# Fitting a helical minibinder to a RimI-like acetylase

How can a small helical protein hold on to a surface where charged and greasy groups sit side by side? Nonpolar side chains benefit from being covered, but a polar group that loses its water needs a new partner. The site here, on a ribosomal protein S18 acetylase RimI-like enzyme from Bacillales, mixes both kinds across helices, strands and loops.

Target sequence: MEEVRIVNDLTDVDWEELQSLFHAVGWDRPSAEKLKIAFTSSYLVSLAYLDGKLIGCGRVISDGQFYGSIYDVIVHPLYQGNKIGKKVMDNILHKMSDIPFIHLTATHGKEGFYNKLGLRKHKTAMARYLDANKEKEYLE

Starting binder, 93 residues: DDDDDDDDDDEDEEEARQIFREFAAKIYDAHYAQLRGGSSDDYISYLEAQRSDVYDAMDEARRRFADNPKVQRLLLERLENLLERIEDLLRRQ

Every structure and effect described here comes from computer prediction rather than measurement. Each mutant is made from, and compared with, the working design, meaning the best binder so far. Changes are always in the binder.

## The middle of helix 1

Benchmarked against the starting design, Y28Q ranks far lower for predicted binding. Binder Y28 packs against target E17, K53, L54 and H76, and hydrogen bonds to E17 and the L54 backbone. With glutamine, the binder has no reliable placement. The tyrosine probably acts as an anchor, pairing a broad ring with a well-placed hydroxyl.

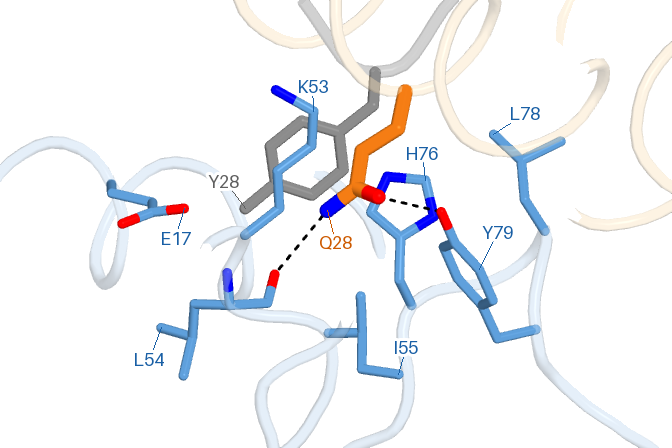
Y28Q near target E17, K53, L54 and H76, with the old side chain gray, the new one orange and target residues blue. In every panel, a dashed line is a polar contact in that particular model; the description keeps to bonds found in a majority of the models.

For the A25G mutant, predicted affinity rises. Alanine and glycine both only graze target K53 and Y79, but binder F20 now packs on target Y79, and binder Y32 hydrogen bonds to the target's E17 backbone. Losing the methyl group may let the helix settle differently. The working design takes on G25.

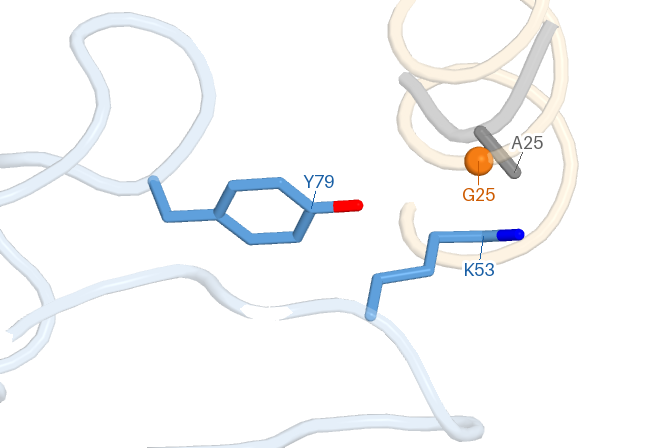
A25G beside target K53 and Y79.

## Helix 3 and the target's loop

The complex bearing R85L is likely looser than with the working design. Arginine lies across target P77 and L78, whereas leucine touches only L78. Contacts also shift along helix 1, which loses the packing of F20 and A24 on target Y79. Leucine may be too short to cover this patch.

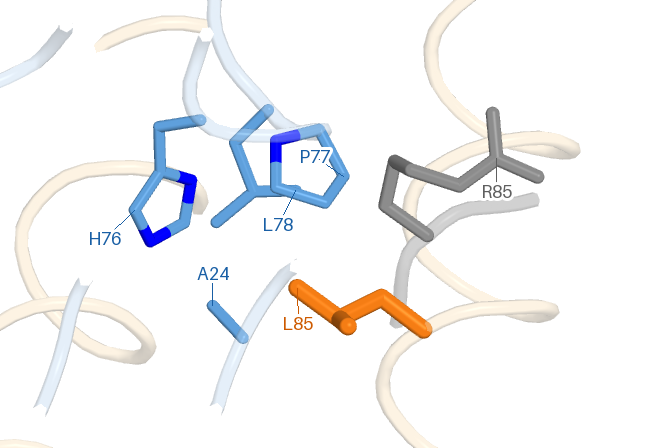
R85L with target A24, H76, P77 and L78.

R85F, at the same position, likely makes a better binder. Phenylalanine keeps target P77 and L78 and adds target A24 and H76. Its flat, nonpolar ring seems to suit this largely uncharged patch, and F85 joins the working design.

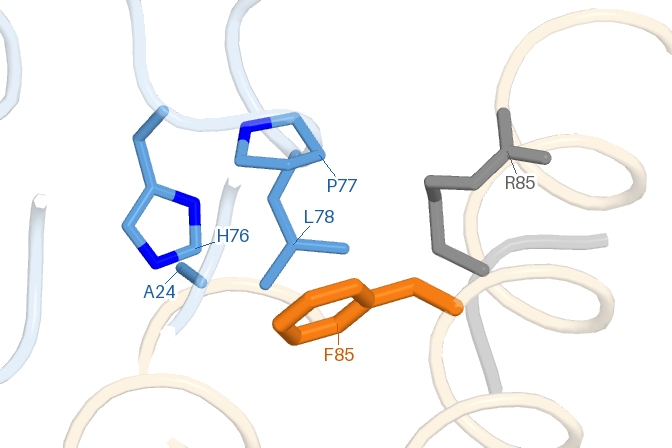
R85F with target A24, H76, P77 and L78.

## Helix 1 and its flanks

Y32H appears neutral for predicted binding. Tyrosine hydrogen bonds to target D14 and packs on E16, E17 and S20. Histidine gives up D14 and S20 but bonds to the E17 backbone, perhaps an even trade. Like other ties, this mutant is set aside.

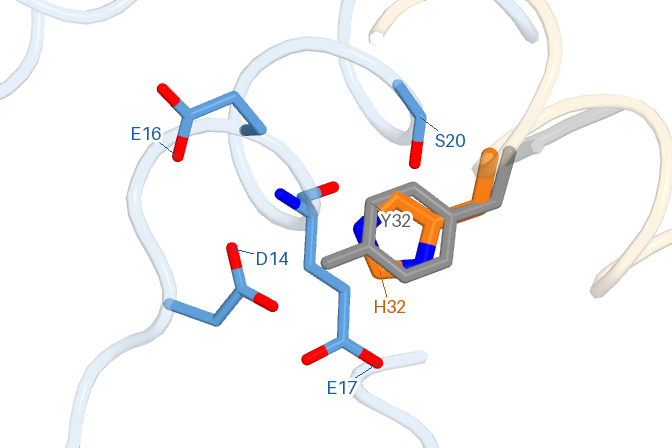
Y32H near target D14, E16, E17 and S20.

Carrying E14L and D29E, the binder is unchanged in predicted binding. Binder position 14 loses a faint touch on target M1, and the longer acid at 29 loses the salt bridge to target K53. That bridge seems dispensable, as exposed ion pairs competing with water often are.

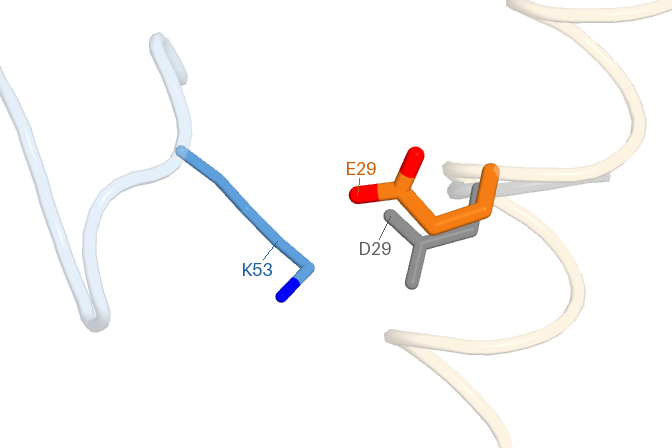
D29E beside target K53.

The mutant combining E14A, Y28H and R78N ranks below the working design for predicted binding. Histidine still packs on target E17 and K53, but loses L54, H76 and the tyrosine's hydrogen bonds. The other changes remove only marginal contacts, so position 28 is the likeliest cause, though it is not isolated here.

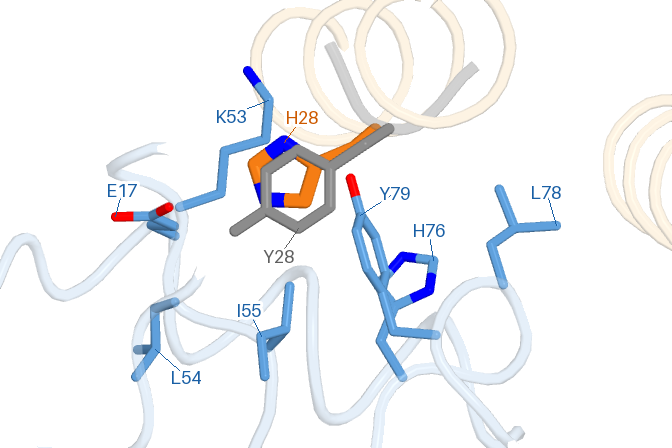
Y28H among target E17, K53, L54 and H76.

With F20Q, R21L and R36P together, predicted affinity stays level. Glutamine trades packing on target L78 for hydrogen bonds to N82 and the L78 and Q80 backbone. Leucine loses the salt bridge to target D51 but packs on E2, L50 and Y79, while proline gives up target E16. Gains and losses may cancel.

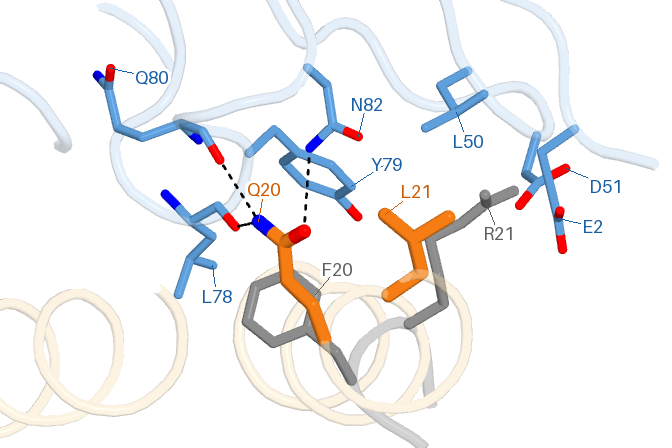
R21L and F20Q near target L50, D51, L78, Y79 and N82.

The complex bearing R17M, L35V and R36E is likely no different in strength. Methionine loses target M1, and valine packs on target Q19 and S20 instead of S20 and H23. Glutamate replaces a salt bridge with a negative charge close to target D14 and E16. Surrounding water may soften the expected repulsion.

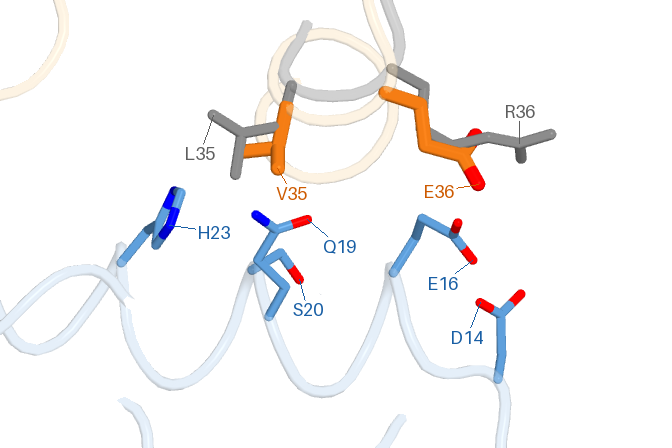
L35V and R36E near target D14, E16, Q19, S20 and H23.

R21N, A24F and Y28Q together likely make a far poorer binder, and the model cannot place it with confidence. Binder A24 normally rests on target L78 and Y79, where phenylalanine might crowd. However, Y28Q alone had the same effect, so we learn little about its companions.

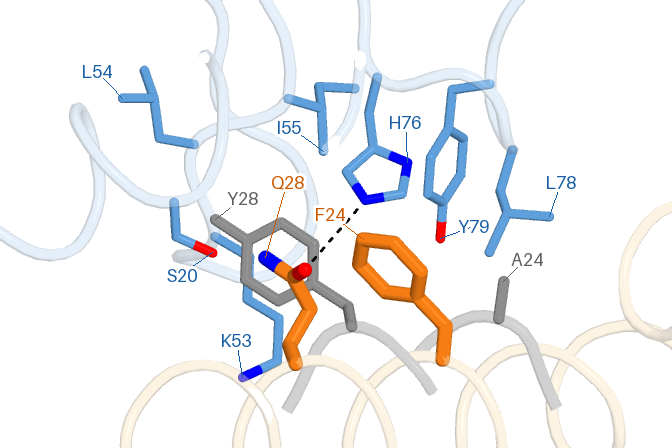
Y28Q and A24F near target K53, L54, H76, L78 and Y79.

R21E appears to leave predicted binding where it is. Arginine packs on target L50 and pairs with D51, while glutamate merely brushes target E2. Tolerance of a charge reversal suggests that those contacts contribute little.

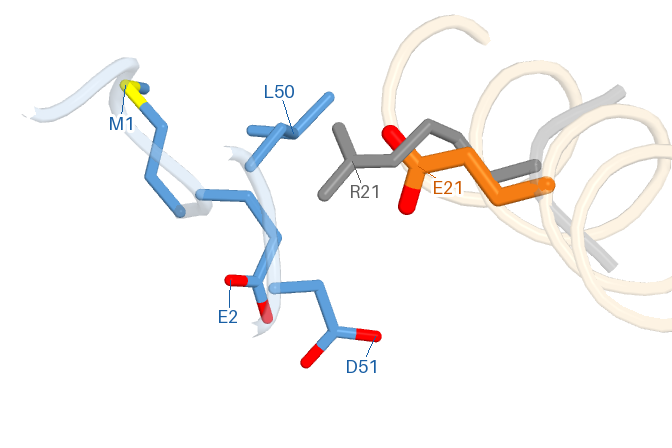
R21E near target M1, E2, L50 and D51.

## The contact faces of helices 1 and 3

Carrying F85W, the binder is severely impaired in predicted binding. Yet tryptophan still packs on target A24, H76, P77 and L78, and adds a hydrogen bond to the A24 backbone. Elsewhere, binder R21 slips off target L50. These contacts do not explain so large a drop, though the bigger ring may fit awkwardly.

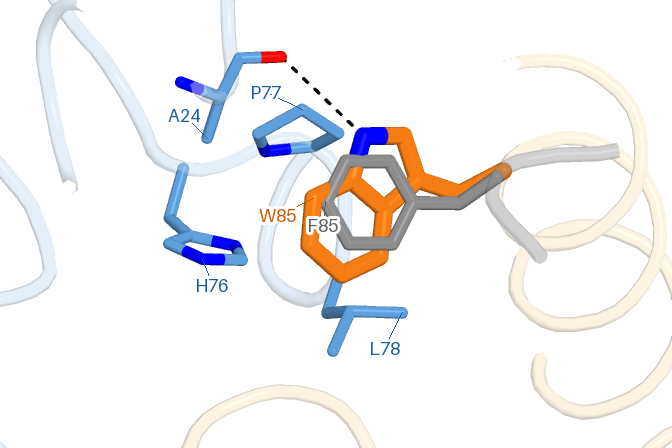
F85W with target A24, H76, P77 and L78.

Against the working design, L35D with R78H ranks far lower for predicted binding, and no dependable pose emerges. Binder L35 had packed on target S20 and H23, while binder R78 only skimmed target G81 and N82. Forcing a charge into the leucine's place is a plausible cause, but the two changes are not separated.

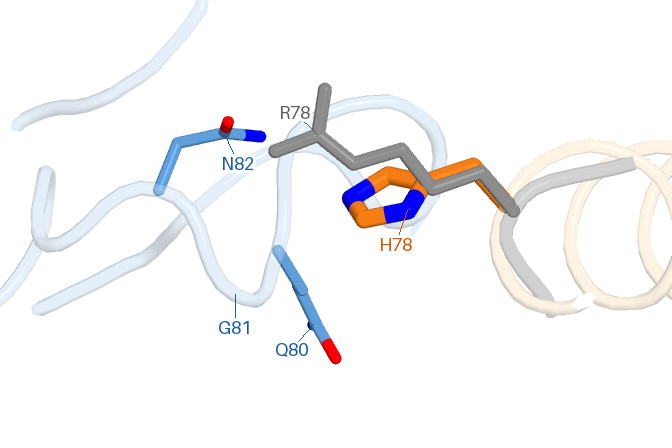
R78H near target Q80, G81 and N82, with the mutant laid onto the earlier design's pose.

For the mutant with R21Y, G25W and H31S, predicted affinity falls. Tyrosine trades target L50 and D51 for Y79, and tryptophan spreads over L50, D51, K53 and Y79. Serine loses the histidine's packing on target S20, H23 and A24, and its hydrogen bond to H23. Either that loss or bulk at position 25 could be responsible.

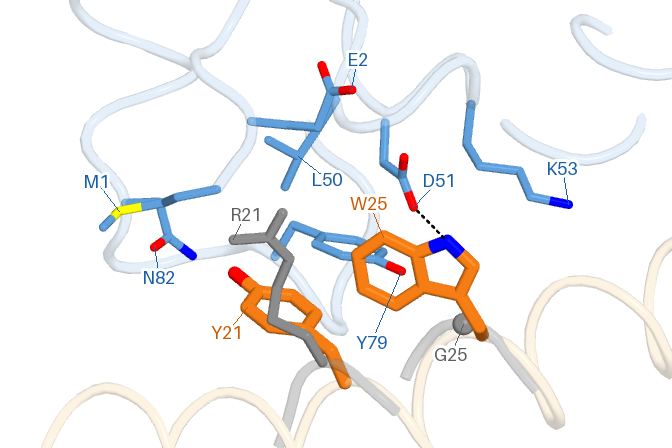
R21Y and G25W near target L50, D51, K53 and Y79.

The complex bearing R21V is likely about as tight as before. Valine loses target L50 and scarcely reaches D51, again suggesting that the arginine is optional.

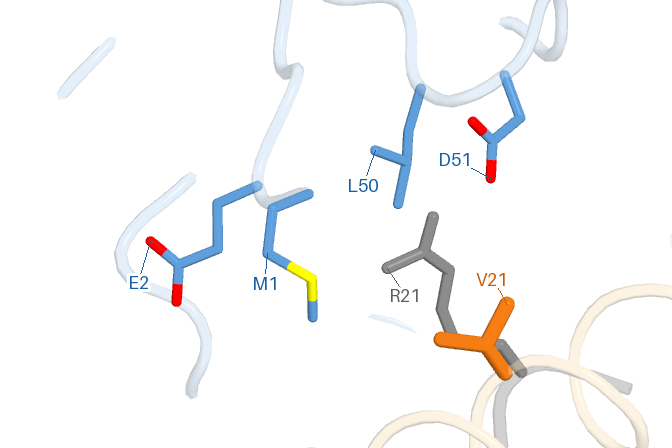
R21V near target M1, E2, L50 and D51.

R17K gives a binder likely on par with the working design. Lysine preserves both the positive charge and the packing on target M1.

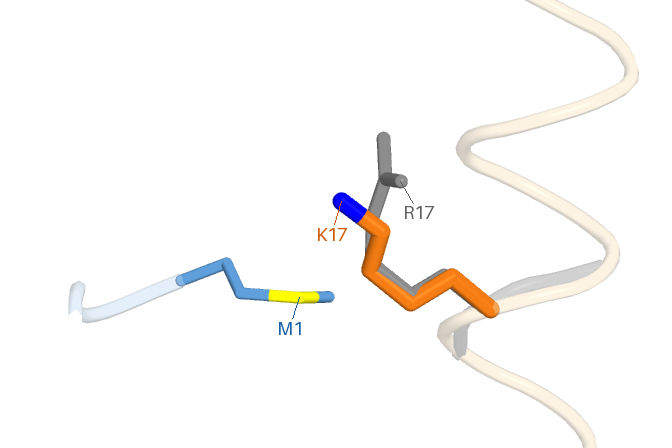
R17K beside target M1.

## Around target L78 and beyond

Together, Q50A and L82V appear to boost predicted binding. Binder position 50, in helix 2, has no lasting target contact in either form, and valine packs on target L78 as leucine did. Nearby, binder F20 regains target Y79, and binder N81 hydrogen bonds to the target's Q80 backbone. The benefit may be indirect, and neither change can claim it alone. Both enter the working design.

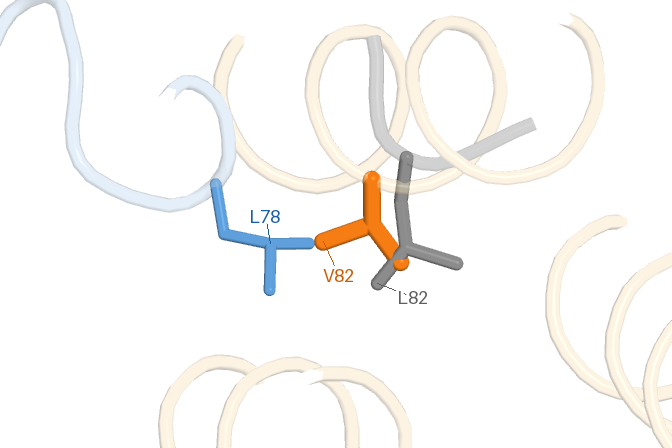
L82V beside target L78.

Carrying I27V, the binder is expected to bind about equally well. Both side chains pack on target L78, so isoleucine's extra carbon seems unnecessary.

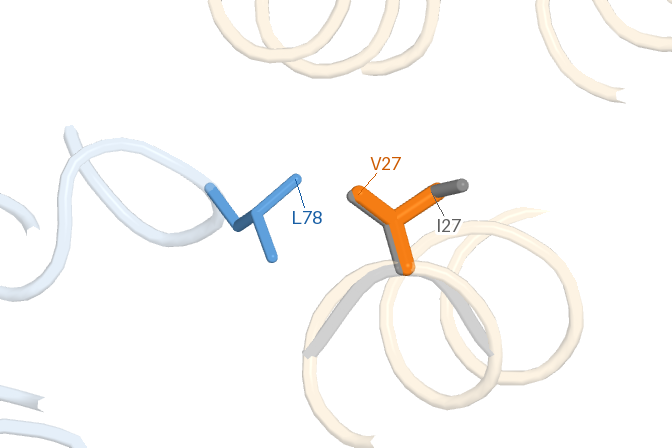
I27V beside target L78.

Benchmarked against the working design, the combination of F20W, Y32L and R78N ranks higher for predicted binding. Tryptophan keeps target Y79, adds N82 and hydrogen bonds to the L78 backbone, which phenylalanine's ring cannot do. Leucine retains only target E17, while binder R36 gains a salt bridge to D14, the tyrosine's former partner. Asparagine preserves a hydrogen bond that arginine was by now making to target N82. Credit cannot be divided among the changes, and all are kept.

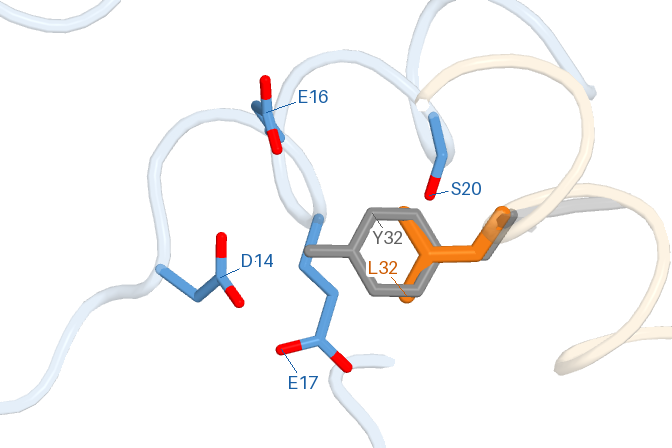
Y32L near target D14, E16, E17 and S20.

## What this target wants

The best design overall carries F20W, A25G, Y32L, Q50A, R78N, L82V and R85F. Its interface is confidently modelled, and it is predicted to bind far better than the starting design.

Final sequence: DDDDDDDDDDEDEEEARQIWREFAGKIYDAHLAQLRGGSSDDYISYLEAARSDVYDAMDEARRRFADNPKVQRLLLENLENVLEFIEDLLRRQ

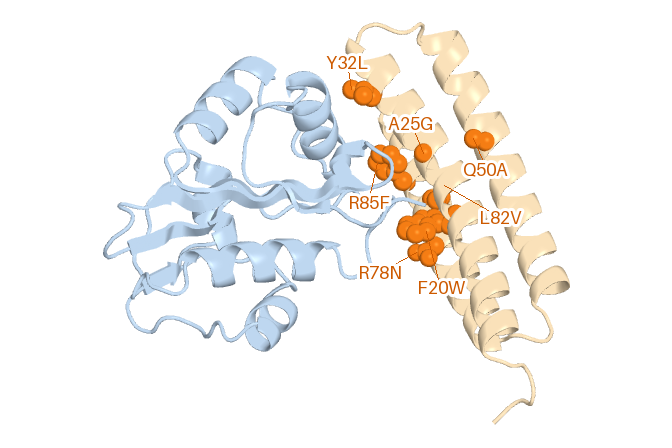
The whole final complex, with the target pale blue, the binder pale orange and side chains that differ from the start as orange spheres.

Above all, the predictions favor tyrosine at binder position 28, reaching target E17 and L54, and phenylalanine at 85, covering target A24, H76, P77 and L78. They favor glycine over alanine at 25, and accept modest nonpolar side chains at 27 and 82 against target L78. Less certainly, since the evidence comes from combined changes, they favor tryptophan at 20, histidine at 31 and a nonpolar residue at 35. Positions 17, 21, 29, 32 and 36 appear permissive, and their salt bridges, where present, count for little.

The predictions argue against glutamine at 28 and against leucine or tryptophan at 85. Histidine at 28, tryptophan at 25, serine at 31 and aspartate at 35 are also suspect, though none was tested alone.